# Mutating a minibinder against a BrnT family toxin

Target, a BrnT family toxin: MKTTFHQIAFEWDDHNIHKNWEKHKVKYTESEEVFLNNPVIVDIDKSKILYHEDRKIAYGETDGNRLIFIAFTIRNNKIRVVSSRDMSRKERRFYEDTKKAAGL

Starting minibinder: SDEEDIEFLKILIALAARNDNPYFVANVWSEAKDMKAKTKSPEFQELYDELYRVLEEKQRRIERRRQQQQ

Structure prediction before any mutation:
């Protein structure tokens, strides 16, 4: 493959598209915005042995500057959001510290 | 598995194409190197090389900006 045209695609179905709105007041479009707005991606190494071998975490901001935690998986080259909610105080601190450590 | 890692790498490349944040570059670079050490798939290696080029170019731009601001 010589092209760099990889597109971000999301997997939504009737079970997950409104779940995080019902539970956490996070719209599915806000979850999509997080991935498009320079997220911090963590836990991408599947060799972590504690419990969630395929779990991946994104921390980021919506277009409205809302700070969001996302747990997601990847299926069929699409992002499947599992859980999406506001960051806790500790997570916001981690997010800001991680940005600072990268020289921002 | 190798297939799951390949799928994840494709997503990382797509995110990198849109993401100019130096923090993203540093985080993904570290994680991608760890994945490379664990897989021998030729397809993974091709995608890793693509991601590496994208991230390296972004890092060079970040360094140029810092030097110009000194």
């Amino acid at each position: 493959m010589k092209t760099t045209f990889h597109q971000i695609a999301f997997e939504w179905d009737d079970h997950n598209i409104h779940k995080n709105w019902e539970k956490h007041k996070v719209k599915y479009t806000e979850s999509e915005e997080v991935f498009l707005n320079n997220p911090v991606i963590v836990d991408i190494d599947k060799s972590k042995i504690l419990y969630h071998e395929d779990r991946k975490i994104a921390y980021g901001e919506t277009d409205g500057n809302r700070l969001i935690f996302i747990a997601f998986t990847i299926r069929n080259n699409k992002i499947r959001v599992v859980s999406s909610r506001d960051m806790s105080r500790k997570e916001r601190r981690f997010y800001e510290d991680t940005k600072k450590a990268a020289g921002l | 598995s190798d297939e799951e890692d390949i799928e994840f790498l494709k997503i990382l490349i797509a995110l990198a194409a849109r993401n100019d944040n130096p923090y993203f570059v540093a985080n993904v670079w570290s994680e991608a190197k760890d994945m490379k050490a664990k897989t021998k798939s030729p397809e993974f290696q091709e995608l890793y090389d693509e991601l590496y080029r994208v991230l390296e170019e972004k890092q060079r731009r970040i360094e140029r900006r810092r030097q110009q601001q000194q």

Structures and outcomes alike were computed, with each comparison decided by a prediction of the interface rather than an experiment.

## The faces of binder helices 1 and 2

Variant 1 was N19I+N27Q+E31I, and the modelled interface improved. The starting design had no reliable placement on the target. Now binder Ile19, in helix 1, packed against target Leu36, and Ile31, in helix 2, against target Ile41. Binder Gln27 lay against target Val40 and hydrogen-bonded to the backbone of Pro39 and Ile41. Nonpolar side chains and a longer amide plausibly suited this surface, though their effects were not separated. This became the template, the design on which further mutations were made.

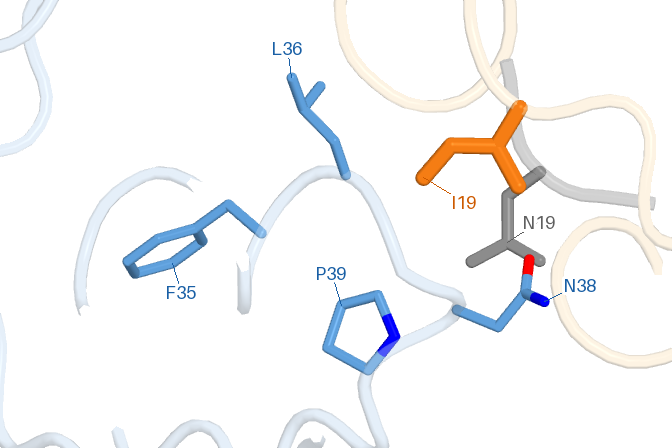
N19I near target Phe35, Leu36, Asn38 and Pro39, with the old side chain gray, the new one orange and target residues blue. Each close-up shows one of several predicted models, with close polar atoms joined by dashes; the text counts only contacts that most of the models share.

Variant 2, A14G+D34R+L51A, was predicted to bind far worse. Binder Ala14 had only grazed target His6, Gln7 and Ile8, and Asp34 and Leu51 had no consistent contacts, yet the binder could no longer be placed reliably. Glycine may have destabilized helix 1, although it was not tested alone.

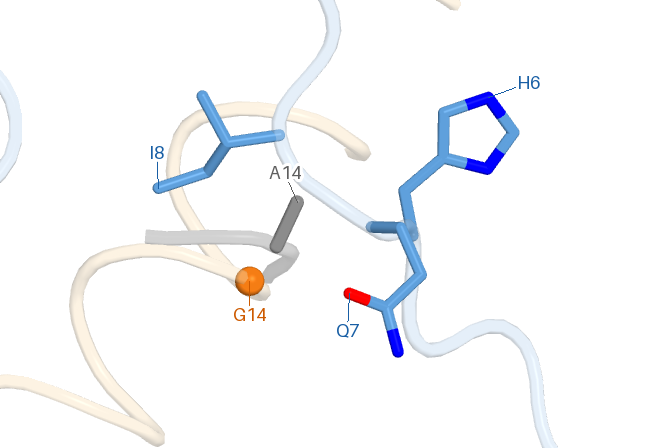
A14G beside target His6, Gln7 and Ile8.

With F8M+L12F+F24L, variant 3, the modelled interface deteriorated sharply, leaving no dependable binding mode. Binder Phe8 had rested against target Ile41, Asp43, Lys56 and Ile74, and binder Phe24 against target Asn38, Pro39 and Ile41. Binder Leu12 had just reached the same Ile41. Removing two broad rings while adding one at a marginal contact may have spoiled the fit around that residue.

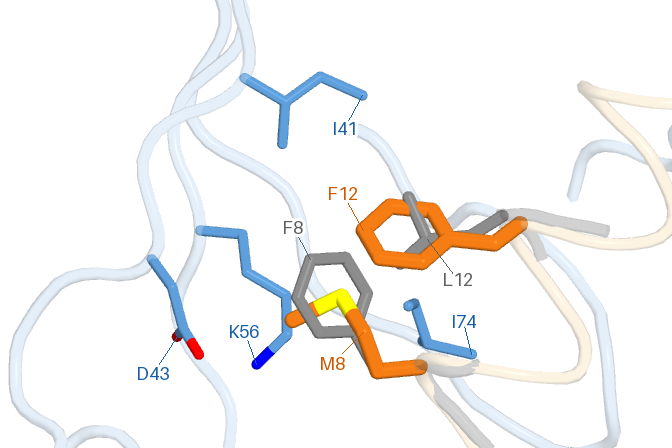
F8M and L12F overlaid on the template's pose, with target Ile41, Asp43, Lys56 and Ile74.

Variant 4 carried I13V+Y23S+L51A and was predicted to bind far better. In helix 2, Tyr23 had leaned on target Ala102 and Gly103, whereas the small Ser23 hydrogen-bonded to target Asn38. Binder Val13 kept isoleucine's packing on target Phe5, which Ala51 in helix 3 now brushed. Binder Leu12 and Arg18 also gained packing on target Ile41 and Leu36, respectively. Smaller side chains may have let the helices settle closer. All three mutations entered the template.

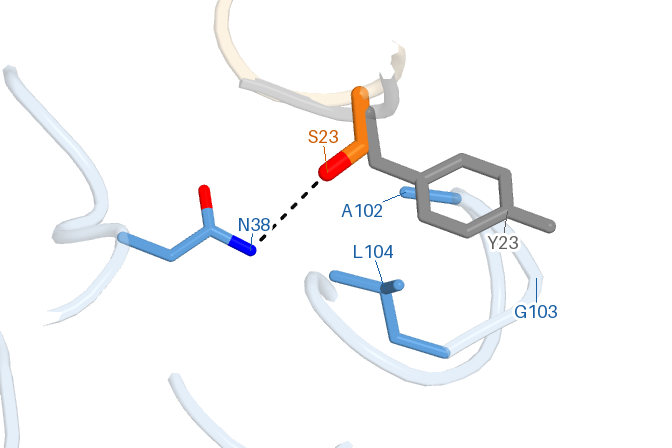
Y23S with target Asn38, Ala102, Gly103 and Leu104.

The modelled interface deteriorated greatly in variant 5, E7Y+F8E+N21G, and no convincing complex remained. Binder Glu7 had contacted target Ile74, and the binder's loop residue Asn21 had contacted target Asn38. Replacing Phe8 with glutamate would strip nonpolar cover from target Ile41 and Ile74 and put a negative charge near Asp43. That was a likely problem, though the other mutations may have contributed.

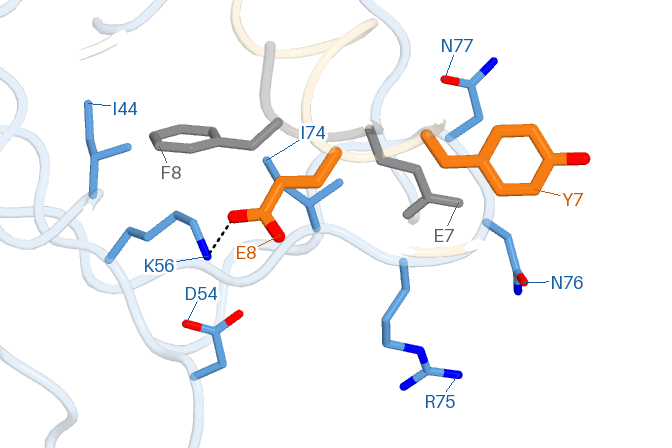
F8E and E7Y amid target residues including Asp54, Lys56, Ile74 and Asn77.

## The target's strands and the helix at Phe35 and Leu36

Variant 6, L12V+L15F+Q27T, was predicted to bind much worse and had no trustworthy placement. Binder Leu12 had met target Ile41, Leu15 had nestled against target Ile8 and Phe35, and Gln27 had bonded to the target backbone. Valine and threonine may have been too short for their roles, and phenylalanine too bulky.

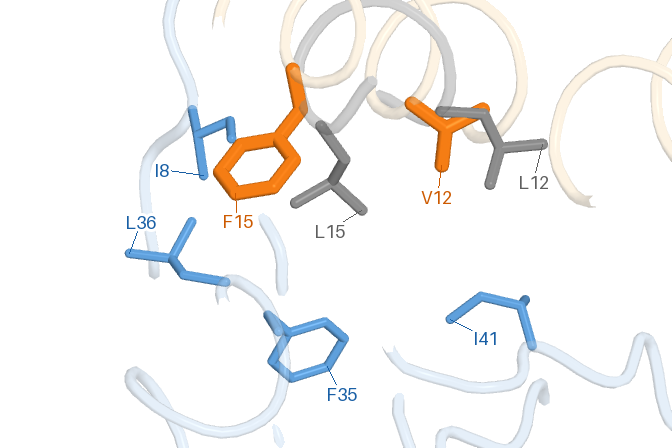
L15F and L12V overlaid on the template's pose, with target Ile8, Phe35, Leu36 and Ile41.

In variant 7, Q27Y+K38Q+E46W, the modelled interface deteriorated severely, and the binder's position became uncertain. Binder Lys38 had only skimmed target Asp45, and Glu46 had no regular partner, making Gln27 the main suspect. Its amide could both donate and accept hydrogen bonds at the backbone of target Pro39 and Ile41, in a geometry tyrosine probably could not copy.

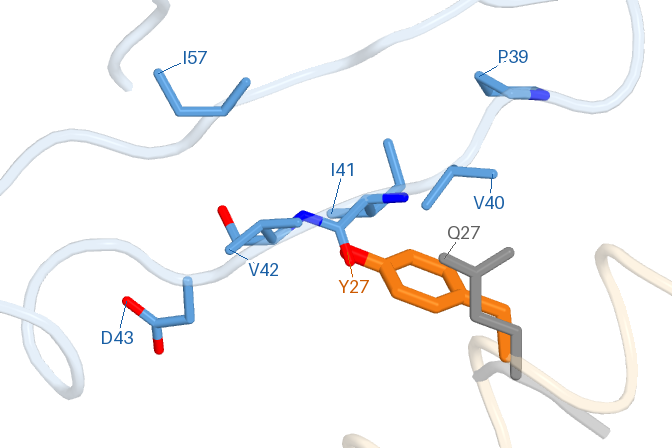
Q27Y overlaid on the template's pose, with target Pro39 through Asp43 and Ile57.

I11V+A17L+R18L, variant 8, left predicted binding about the same. Binder Val11 retained isoleucine's contacts with target Ile74 and Ile79, Leu18 replaced arginine against target Leu36, and position 17 still made no lasting contact. Arginine had probably been packing through its hydrocarbon stem, which leucine could imitate. The template was unchanged.

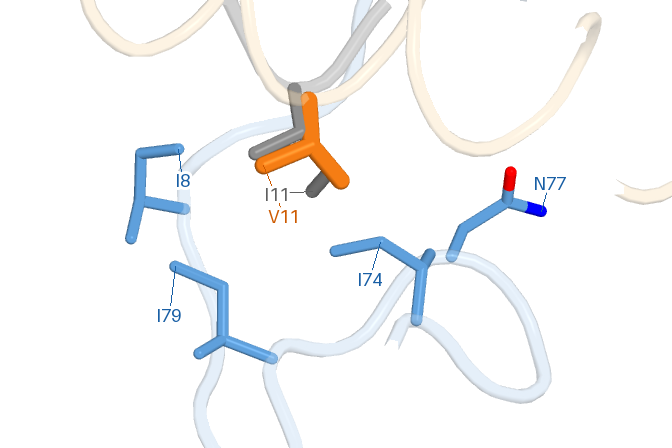
I11V with target Ile8, Ile74, Asn77 and Ile79.

Variant 9 combined Q27L+E46Q+E50L and was predicted to bind far worse, with no well-defined complex. Leucine could offer packing but none of binder Gln27's hydrogen bonds. Threonine, tyrosine and leucine at this position had now all accompanied large losses, suggesting that the amide mattered. Each came with other mutations, however, and here binder Glu50 had also been in contact with target Phe5.

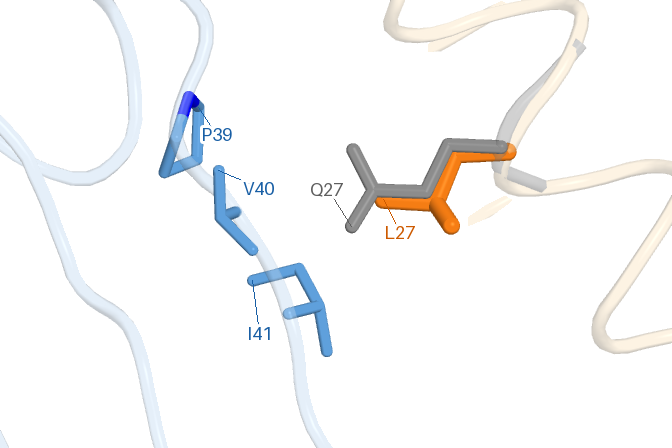
Q27L overlaid on the template's pose, with target Pro39, Val40 and Ile41.

## The binder's first loop and neighboring helices

The modelled interface improved in variant 10, A17L+N21Q+D34R. In the binder's loop, Gln21 kept asparagine's packing against target Asn38. Binder Leu17 and Arg34 made new, glancing contacts with target Phe5 and Asp43, respectively, while Lys10 lost its packing on target Phe5 and Gln27 on target Val40. Arginine's charge may have suited the nearby aspartate, but the contacts did not clearly explain the gain. This variant became the template.

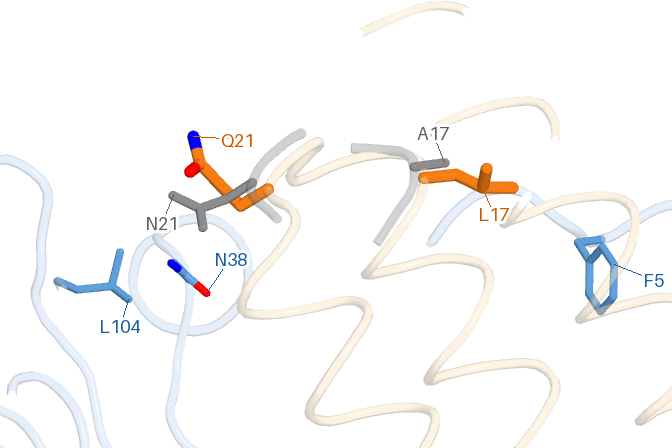
N21Q and A17L with target Phe5, Asn38 and Leu104.

Variant 11, I19K+K33R, was predicted to bind worse. Binder Ile19 had packed against target Leu36 and Asn38, and lysine traded that for a hydrogen bond to target Asn37. Position 33 remained without a steady partner. Binder Glu7 and Arg18 gained contacts with target Asn77 and Ile8, respectively, but the new interactions apparently did not repay the lost hydrophobic packing.

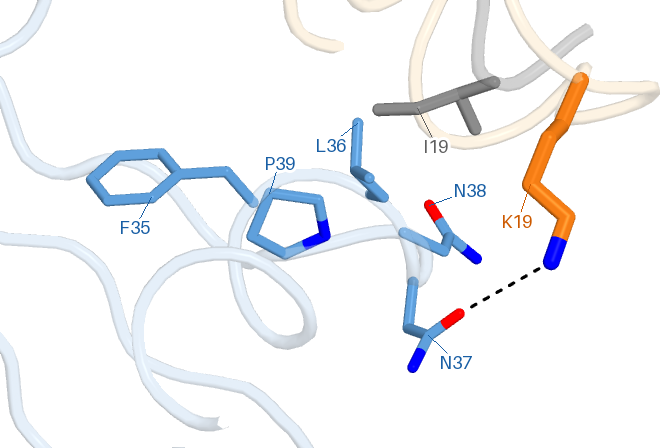
I19K beside target Phe35 through Pro39.

With I11V+K58H, variant 12, the modelled interface was essentially unchanged. Binder Val11 again reached target Ile74 and Ile79, supporting the idea that either branched hydrophobic residue fitted there. Position 58 in helix 3 stayed out of the interface, and binder Gln27 regained target Val40. Neither mutation was carried forward.

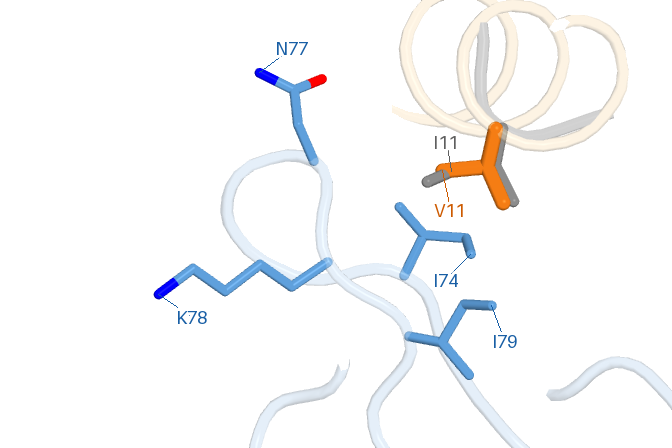
I11V with target Ile74, Asn77, Lys78 and Ile79.

## Around target Ile74 and the interface margins

Variant 13, F8Y+A51W, was predicted to bind much worse and could not be positioned with confidence. Binder Phe8 had sat against target Asp43, Lys56 and Ile74, where an added hydroxyl might not have fitted. Equally, tryptophan in place of Ala51, which lightly touched target Phe5, could have crowded that residue or the binder's own helices.

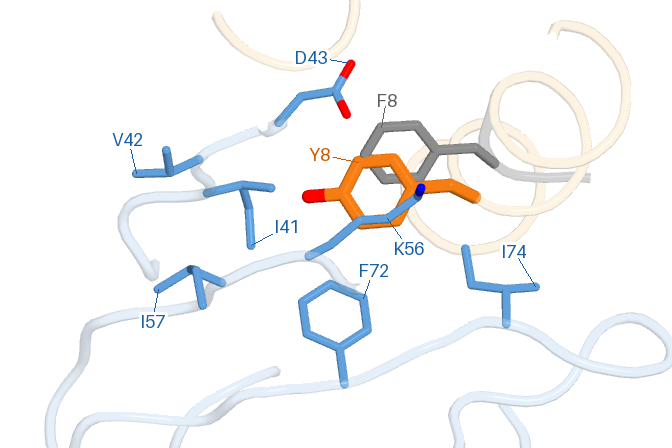
F8Y overlaid on the template's pose, with target residues including Asp43, Lys56, Phe72 and Ile74.

For variant 14, E7K+I11S+F24L, the modelled interface deteriorated steeply and lost its defined arrangement. Binder Glu7 had only grazed target Ile74 through Asn77. In contrast, binder Ile11 had covered target Ile74 and Ile79, and Phe24 had covered target Pro39 and Ile41. Serine and leucine probably weakened both hydrophobic patches, though the charge reversal could also have mattered.

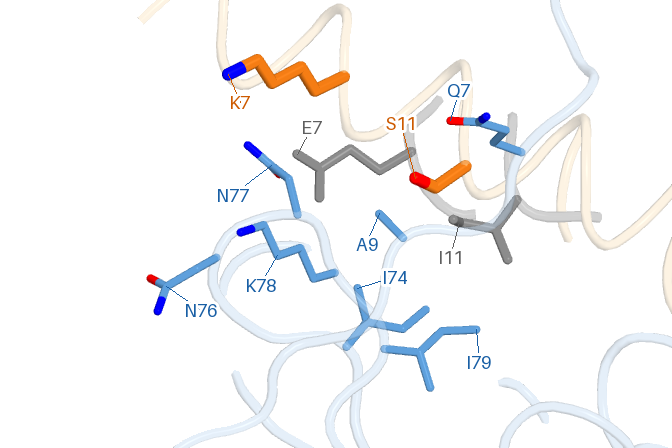
I11S and E7K near target residues including Ile74, Asn76, Asn77 and Ile79.

Variant 15, P22A+R61E, was predicted to bind better. Neither binder position, in helices 2 and 3 respectively, contacted the target consistently before or after. Binder Gln27 recovered its packing on target Val40, but that had brought no gain in variant 12. The benefit may have been indirect, through helix geometry or charge. Both mutations joined the template.

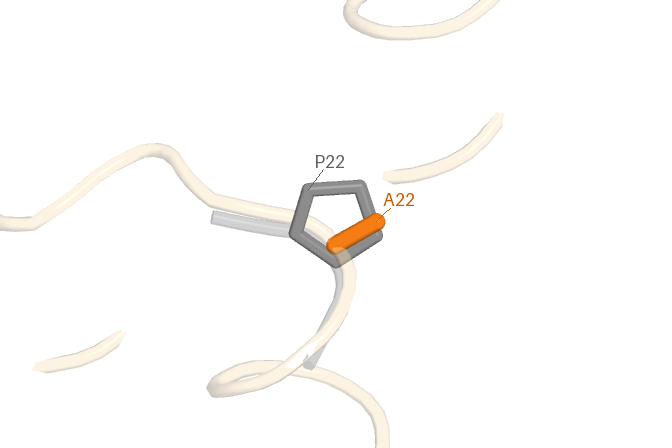
P22A, with no target residue near enough to be drawn.

In variant 16, E7V+K10S+I31F, the modelled interface deteriorated greatly. Binder Val7 kept glutamate's contacts with target Ile74 and Asn77. Ser10 packed on target Phe5, as Lys10 did in this template, and added packing and a backbone hydrogen bond with target His6. Binder Phe31, however, met target Ile44 instead of Ile41, while Leu12 lost target Ile41 and Gln27 lost target Val40. The larger ring may have pried the binder off this strand, outweighing the added bond.

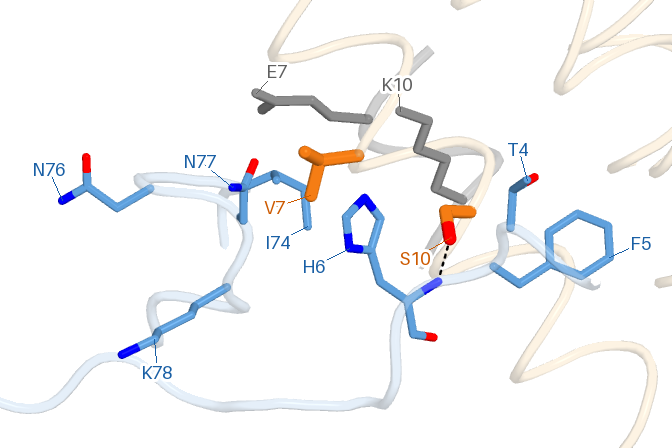
E7V and K10S with target residues including Phe5, His6, Ile74 and Asn77.

## The whole interface

The best design was variant 15, which had a confidently modelled interface and was predicted to bind far better than the start. It carried I13V+A17L+N19I+N21Q+P22A+Y23S+N27Q+E31I+D34R+L51A+R61E.

Final sequence: SDEEDIEFLKILVALALRIDQASFVAQVWSIAKRMKAKTKSPEFQELYDEAYRVLEEKQREIERRRQQQQ

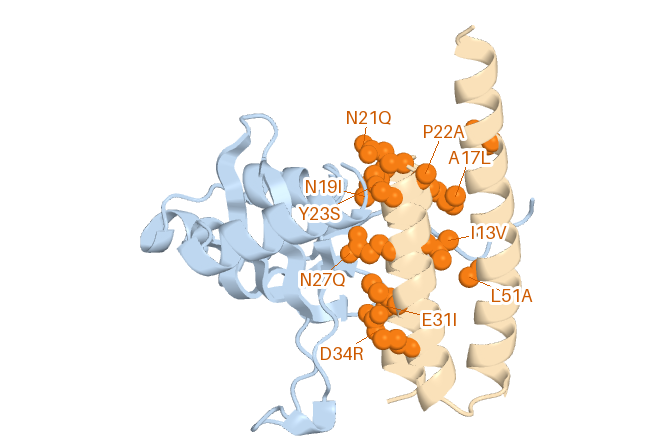
The final complex, with the target pale blue, the binder pale orange and side chains differing from the start as orange spheres.

The predictions favored a hydrophobic face on binder helix 1: Phe8 against target Phe72 and Ile74, isoleucine or valine at 11 against target Ile74 and Ile79, Leu15 against target Ile8 and Phe35, and Ile19 against target Leu36. Binder Leu12, Phe24 and Ile31 gathered around target Ile41, while binder Val13, Leu47, Glu50 and Val54 surrounded target Phe5. The favored polar contacts were hydrogen bonds from binder Gln27 to the backbone of target Pro39 and Ile41, from Gln21 and a small Ser23 to target Asn38, and from Glu50 to target Thr4.

The predictions argued against replacing binder Phe8, Phe24 or Gln27, and against glycine at 14, serine at 11, lysine at 19 or large aromatic residues at 12, 15, 31 and 51. Because mutations always came in groups, these preferences remained inferences. Overall, the models favored snug nonpolar packing around well-placed hydrogen bonds, and variants that gained a bond while losing that packing were predicted to bind worse.